# Fitting a minibinder to a pentapeptide repeat protein

The surface covered by this 85-residue minibinder is a largely hydrophobic helix face, with neighbouring loops and a short strand, near the N-terminus of a pentapeptide repeat-containing protein from Burkholderiales. All structures and binding outcomes here were computed, and none was measured in an assay.

Target: MSSQLIILAHDMWRKGAGGAPAGLVGQADSFAYAGLDLDLAQFAGSAFAGTSFAATSFKQAGWSACQFTGCNFTQCDFSGISVTGCTFVNCSFSESQFNAARLSGSTFTGCTWTGLSFDGGSWSQVDVLDCRGHRVTASNLRGQQVNFTGSHFEELEFSNAVINS

Starting binder: DIEAEIRKEDLSDEELERLKKAMKRDREAMERLVERAFKKLGLGDPSPKSIRYLVDLLLAMMDDSPEGIANVREFARVIREALAD

Computed backbone of the complex, before any changes:
Amino acid sequence: MSSQLIILAHDMWRKGAGGAPAGLVGQADSFAYAGLDLDLAQFAGSAFAGTSFAATSFKQAGWSACQFTGCNFTQCDFSGISVTGCTFVNCSFSESQFNAARLSGSTFTGCTWTGLSFDGGSWSQVDVLDCRGHRVTASNLRGQQVNFTGSHFEELEFSNAVINS
Amino acid sequence: DIEAEIRKEDLSDEELERLKKAMKRDREAMERLVERAFKKLGLGDPSPKSIRYLVDLLLAMMDDSPEGIANVREFARVIREALAD
Repeated sequence: MSSQLIILAHDMWRKGAGGAPAGLVGQADSFAYAGLDLDLAQFAGSAFAGTSFAATSFKQAGWSACQFTGCNFTQCDFSGISVTGCTFVNCSFSESQFNAARLSGSTFTGCTWTGLSFDGGSWSQVDVLDCRGHRVTASNLRGQQVNFTGSHFEELEFSNAVINS
Repeated sequence: DIEAEIRKEDLSDEELERLKKAMKRDREAMERLVERAFKKLGLGDPSPKSIRYLVDLLLAMMDDSPEGIANVREFARVIREALAD
């Protein structure tokens, strides 16, 4: 099964150009996507290596048990996304928003976060290890068991956040 | 011939650049190829308008950047696997 065509079919579905909603299970991907509407997309048990998404929407999407290695996400909208049991290794996230995102049981290792917002988010058992961040904001973020070991952030601005209380 | 180039494995960067140009030049061949792949994979029988949309989207992601060239390689692999007998 081809992950690329499944993902593009989802975009078609969202845009009224035919297609079908995507459910990726156990797929491998390394394509560079741009300008897609992947709202509501479900990725499960899949591996993304060197994949990139630019100017792409993932509102209310669901990612579970996925592995992302060396991936890039630029100008993406992750509002309301649910990320469970996922790992991100050496990934870059830039100029993106995770407003109202739910992150659980997930790990970011060696990632770069630039120009991100996490307003209204909920994090549970989230490891952010050896990451670097710049211009990262969050308002009303709630988190339990959140670990930032080895991470270094500049221009970090949290307001009304309750983390590890 | 776009399909003939796609069936080759281990394309060089020069071959990928030529393939990219051929795909952009002969859009009707791309449309037929993508339509066949969709049907072979059981993804439906998309309208001609839907196929044109897909081809436009694919070609836009195959720009002159290193990522765009890598997309040509990955597209060729996907099509090769989808059309394998």

The target helix presented Leu5, Leu8, Ala9 and Met12, which the starting binder covered mainly from helices 3 and 4. Target Phe31, Ala32 and Tyr33 formed an adjoining patch, met by helices 4 and 5. Each variant was built on the best design so far, called the reference, and compared with it.

## 1. M30F, L41F and E74D

Judged against the starting binder, M30F, L41F and E74D conferred greatly improved predicted binding. On helix 3, Phe41 kept leucine's contact with target Leu5 and also reached target Ser2. On helix 5, the shorter Asp74 stayed against target Phe31 and gained a hydrogen bond to target Gln4, while binder Phe75 settled onto target Leu5. Position 30 had no lasting contact before or after. Better coverage of the target's N-terminus probably helped, though no single edit can take the credit. This variant became the reference.

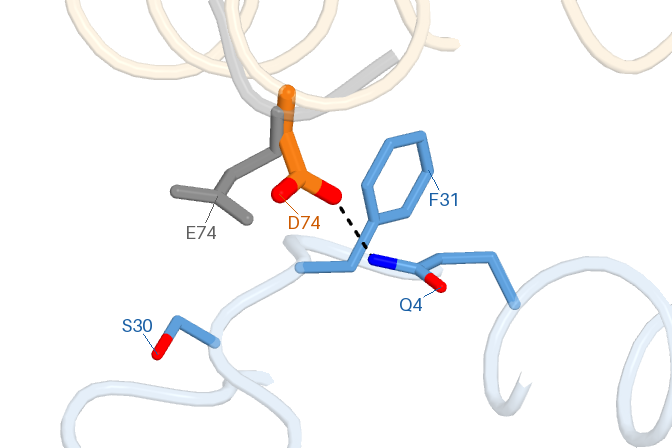
E74D beside target Gln4, Ser30 and Phe31, with the old side chain gray, the new one orange and target residues blue. In every panel, a dashed line is a polar contact in that particular model; a bond that most other predictions lack is treated as absent in the text.

## 2. L57T, D74N and F75T

When L57T, D74N and F75T went into the binder, predicted affinity fell sharply. Thr57 on helix 4 only grazed target Leu8 and Leu36, which leucine had covered. Asn74 kept target Phe31 but lost the hydrogen bond to target Gln4. Thr75 bonded to that glutamine instead and gave up target Leu5. The small polar threonines probably left too much hydrophobic surface uncovered, and the reference stood.

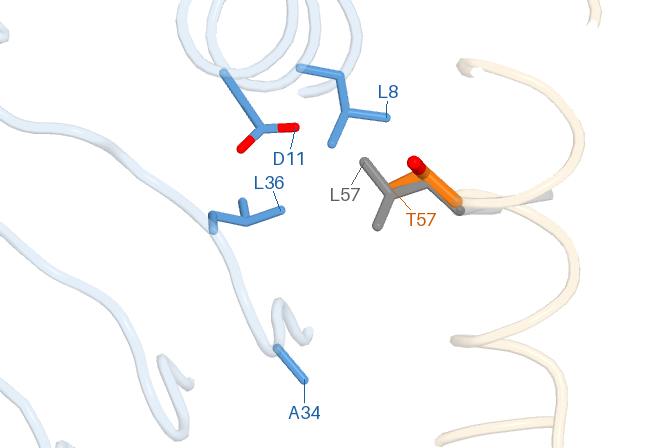
L57T with target Leu8, Asp11, Ala34 and Leu36.

## 3. F38Y, F41L and L54M

With F38Y, F41L and L54M, the complex was expected to form less readily. Tyr38 on helix 3 kept target Ala9 but lost target Met12, while Leu41 retained phenylalanine's partners. Met54 on helix 4 reached target Leu5 and Ala9 as well as Leu8 and Met12, yet binder Tyr53 lost target Lys15 and binder Leu57 lost target Leu8. The wider reach may have come at the expense of neighbouring fit. None of these edits was kept.

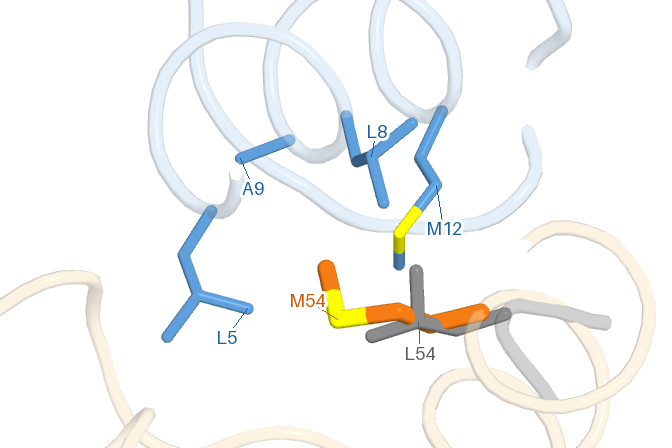
L54M among target Leu5, Leu8, Ala9 and Met12.

## 4. A37L

Relative to the reference, A37L made essentially no difference to predicted binding. Ala37 on helix 3 had just brushed target Leu5, and the larger leucine found no stable partner. Nearby contacts were traded, with binder Leu43 moving from target Leu5 to Ala9, but the extra bulk apparently bought nothing. Alanine stayed.

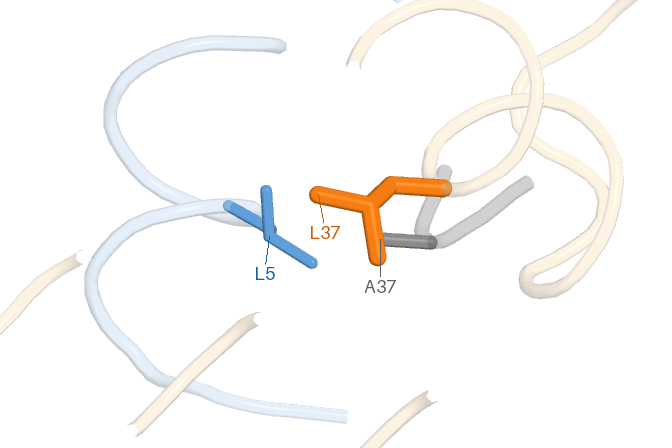
A37L near target Leu5.

## 5. L58Q, E67L and N71G

Putting in L58Q, E67L and N71G lowered predicted affinity steeply, and the binder could no longer be placed reliably. Leu58 on helix 4 had rested on target Leu8. On helix 5, Glu67 had skimmed target Ala32, while Asn71 lay against target Phe31 and Ala32 and hydrogen-bonded to the latter's backbone. Making a hydrophobic contact polar and removing the asparagine side chain could both have been costly. The edits were dropped.

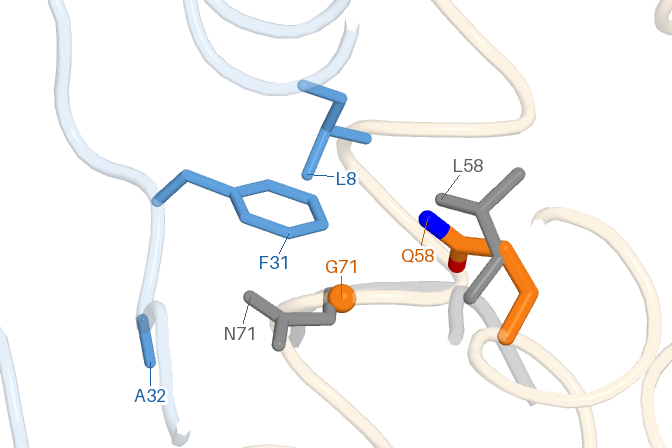
L58Q and N71G laid onto the earlier design's pose, with target Leu8, Phe31 and Ala32.

## 6. L58I

After L58I, the complex was predicted to form far less readily. Isoleucine met target Leu8 just as leucine had, so the contacts do not explain the loss. Branching closer to the backbone may have suited helix 4 poorly. Leucine was retained.

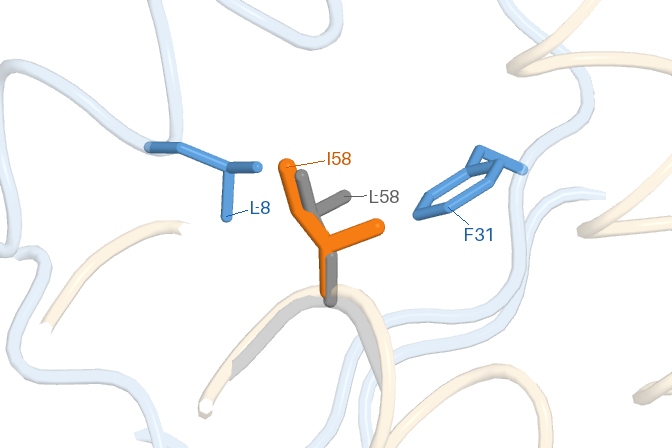
L58I beside target Leu8 and Phe31.

## 7. Y53F

Compared with the reference, Y53F left modelled binding about the same. Removing the hydroxyl on helix 4 removed hydrogen bonds to target Asp11 and Lys15, but the ring still lay against target Met12, Lys15 and Ala17. Binder Phe38 and Leu57 also shed contacts. The hydrogen bonds may have been worth little in competition with water. The edit was not carried forward.

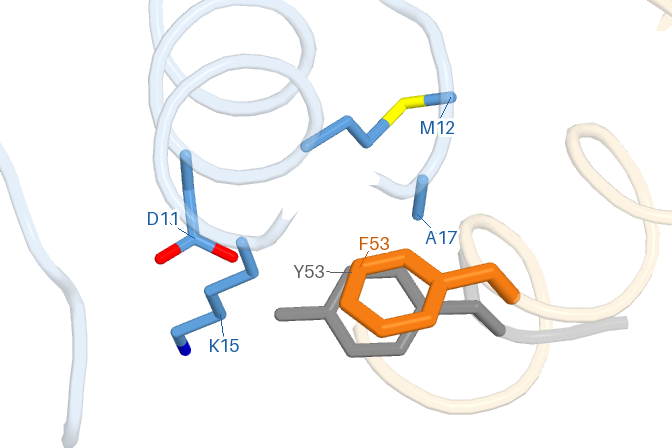
Y53F with target Asp11, Met12, Lys15 and Ala17.

## 8. E9L

When E9L was introduced, predicted affinity rose. Neither glutamate nor leucine at this binder loop position made a persistent contact with the target, so the interface offers no explanation. An effect on the binder's own fold or charge is possible. E9L joined the reference.

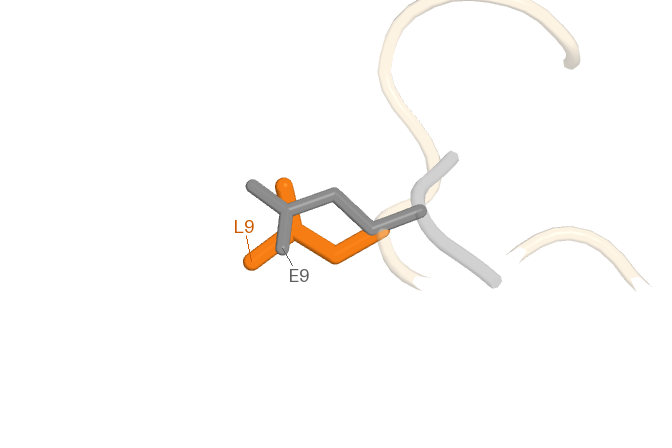
E9L, with no target residue close enough to be drawn.

## 9. L57F

With L57F, the complex was expected to form much less readily, and no dependable binding arrangement emerged. Leucine had fitted against target Leu8 and Leu36. Phenylalanine is hydrophobic too, so its larger, rigid ring was probably a poor shape for the space. Leu57 stayed.

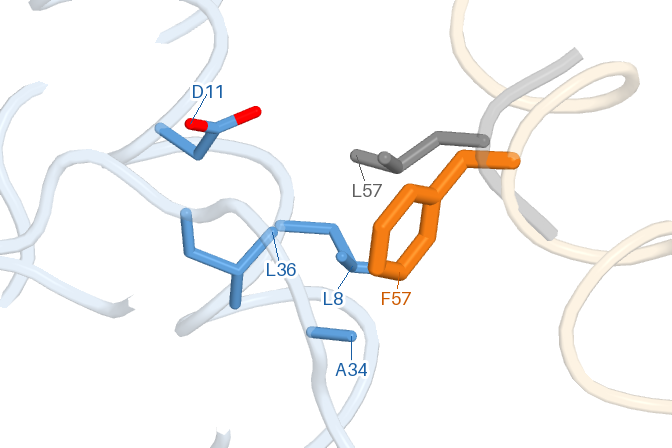
L57F near target Leu8, Asp11, Ala34 and Leu36.

## 10. F41Y, L54F and D74V

Against the reference, F41Y, L54F and D74V conferred much weaker predicted binding and left the binder's position uncertain. Phe41 had covered target Met1, Ser2 and Leu5, Leu54 had touched target Leu8 and Met12, and Asp74 had bonded to target Gln4. An added hydroxyl, crowding at position 54 or valine's inability to make that bond could each have contributed. All three edits were discarded.

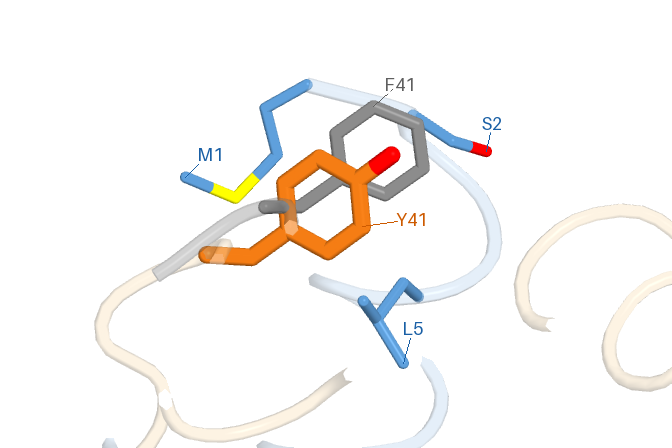
F41Y beside target Met1, Ser2 and Leu5.

## 11. F38Y, E67S and F75I

When F38Y, E67S and F75I went in, predicted affinity held. Tyr38 this time kept both target Ala9 and Met12, and Ser67 skimmed target Ala32 as glutamate had. Position 75 switched from target Leu5 to Phe31, while binder Leu57 lost target Leu8. Keeping a ring at 38 and a hydrophobic group at 75 may have been enough. The reference was unchanged.

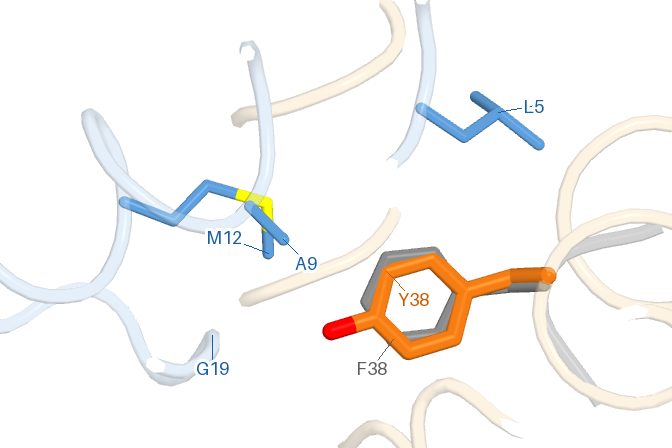
F38Y with target Leu5, Ala9, Met12 and Gly19.

## 12. F75R

After F75R, the modelled complex formed far less readily, with no trustworthy placement of the binder. Phe75 had leaned on target Leu5, and arginine probably brought a charge into surroundings too hydrophobic for it. Phenylalanine was kept.

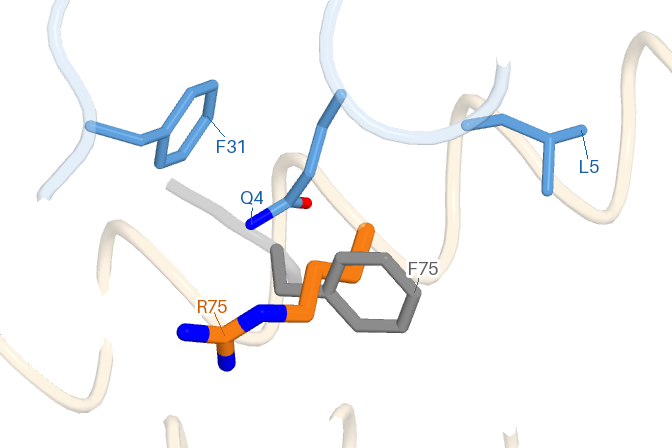
F75R near target Gln4, Leu5 and Phe31.

## 13. P46D

Judged against the reference, P46D improved predicted binding. Neither proline nor aspartate, in the loop between helices 3 and 4, held a contact with the target. However, binder Leu43 gained target Ile6, and binder Asp45 settled against target Gly18 and made a backbone-to-backbone hydrogen bond with target Gly19. Releasing proline's constraint plausibly let the two loops meet. This variant became the reference.

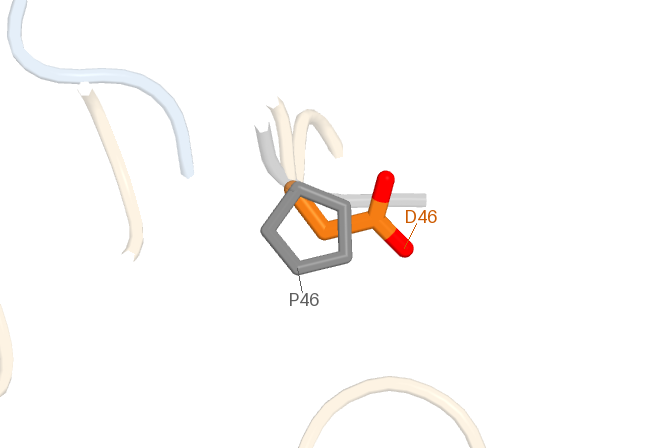
P46D, with no target residue near enough to appear.

## 14. G44P

Introducing G44P made predicted affinity fall a long way. Proline pressed on target Gly19 and Ala20, which glycine had only brushed, and binder Phe38 gained target Leu5. But the binder loop lost its contact with target Ile6 and its backbone bond to target Gly19, and binder Met61 left target Leu8. Proline probably forced a less suitable loop shape, and Gly44 remained.

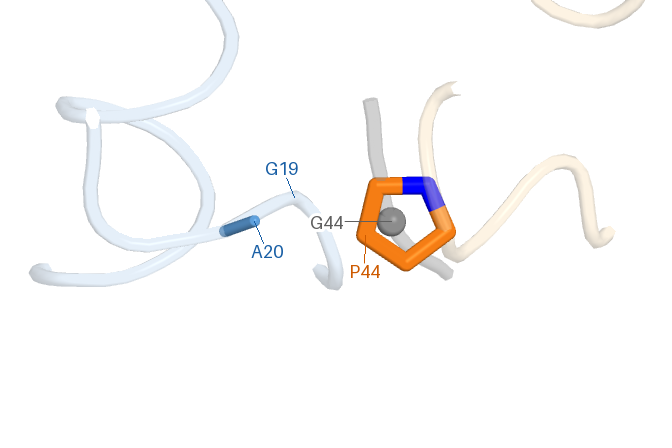
G44P beside target Gly19 and Ala20.

## 15. F41Y, S50A and N71F

With F41Y, S50A and N71F, the complex was expected to form far less readily, and its geometry was unresolved. Ser50 on helix 4 and Asn71 had hydrogen-bonded to the backbone of target Ala17 and Ala32, respectively, which neither new side chain can do. Tyr41 also added a hydroxyl to the ring that had covered the target's N-terminus. These possible costs cannot be separated, and the reference stood.

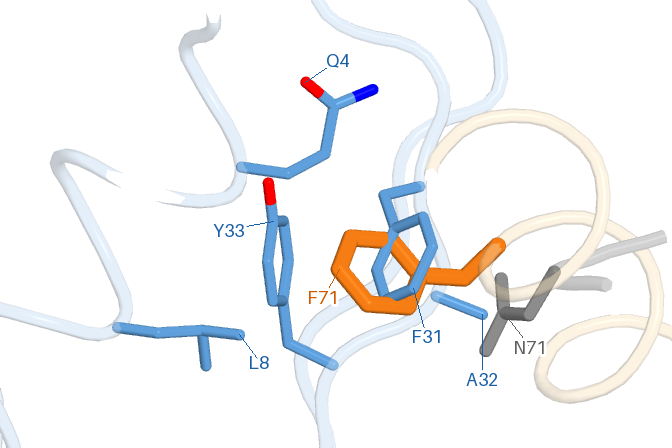
N71F laid onto the earlier design's pose, with target Gln4, Leu8, Phe31, Ala32 and Tyr33.

## 16. G44S, L58F and D74Y

Relative to the reference, G44S, L58F and D74Y greatly diminished predicted binding, leaving no reliable bound structure. Serine may have restricted the loop near target Gly19. The two rings may have crowded the places where Leu58 had met target Leu8 and Asp74 had met target Gln4 and Phe31. The edits were set aside.

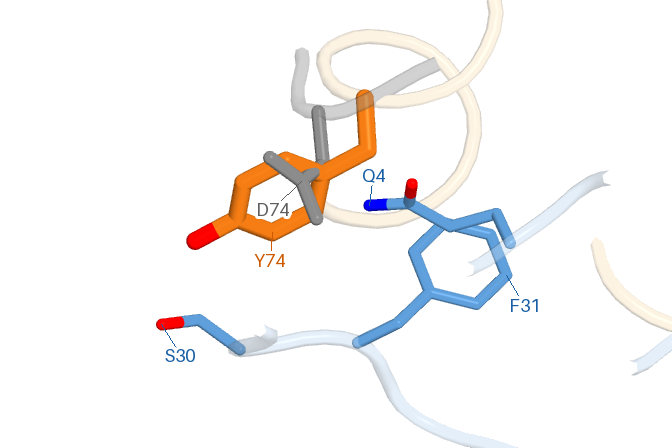
D74Y with target Gln4, Ser30 and Phe31.

## 17. D45R

When D45R went into the binder, predicted affinity dropped sharply. Arginine kept neither the contact with target Gly18 nor the backbone bond to target Gly19. The binder also shifted, its Phe41 leaving target Ser2 and its Glu67 leaving target Ala32. Although the lost bond used backbone atoms, the side chain's size or charge apparently influenced where the loop sat. Asp45 was retained.

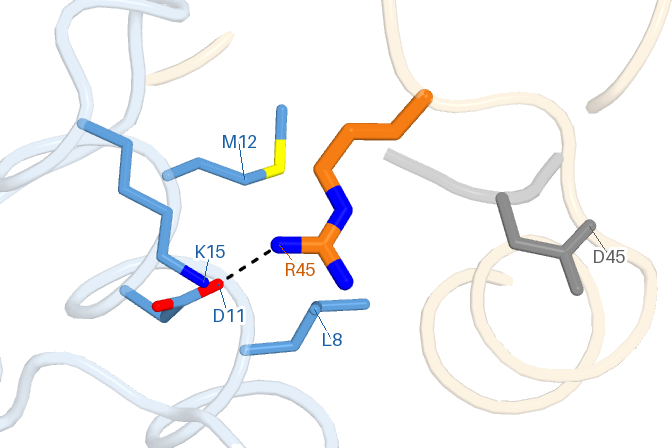
D45R, with the old binder laid onto the new pose beside target Leu8, Asp11, Met12 and Lys15.

## What this target wants from a binder

The best design was variant 13, carrying E9L, M30F, L41F, P46D and E74D. It was predicted to bind far better than the starting binder, with a confidently modelled interface.

Final binder: DIEAEIRKLDLSDEELERLKKAMKRDREAFERLVERAFKKFGLGDDSPKSIRYLVDLLLAMMDDSPEGIANVRDFARVIREALAD

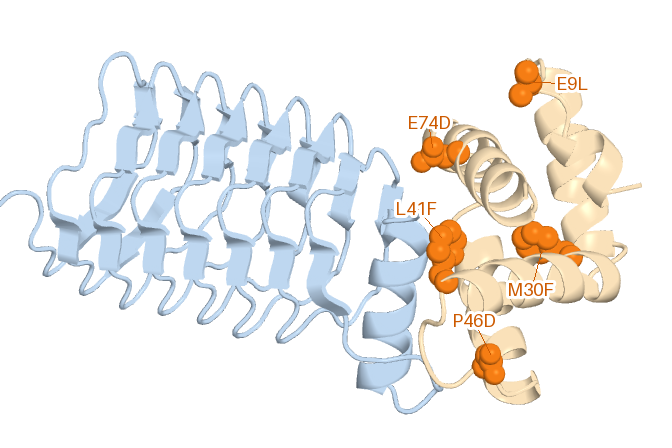
The final complex, with the target pale blue, the binder pale orange and side chains that differ from the start as orange spheres.

The predictions favor a closely fitted hydrophobic centre, with binder Leu54, Leu57, Leu58 and Met61 around target Leu8. Shape mattered here, since phenylalanine at 57 or isoleucine at 58 was very costly on its own. Around that centre they favor aromatic rings at 38 and 53 over target Met12, with the hydroxyl at 53 dispensable, and hydrophobic side chains at 41, 43, 75 and 78 around target Leu5.

At the edges, the favored design used short polar side chains: Ser50 to the backbone of target Ala17, Asn71 to that of target Ala32, and Asp74 to target Gln4. These were only edited alongside other positions, so their individual worth remains uncertain. The predictions also favor a Gly44, Asp45, Asp46 loop that can meet the backbone of target Gly19, and binder Leu9 for reasons the contacts do not reveal. They argue against bulky or polar replacements for the central leucines, arginine at 45 or 75, and proline at 44 or 46.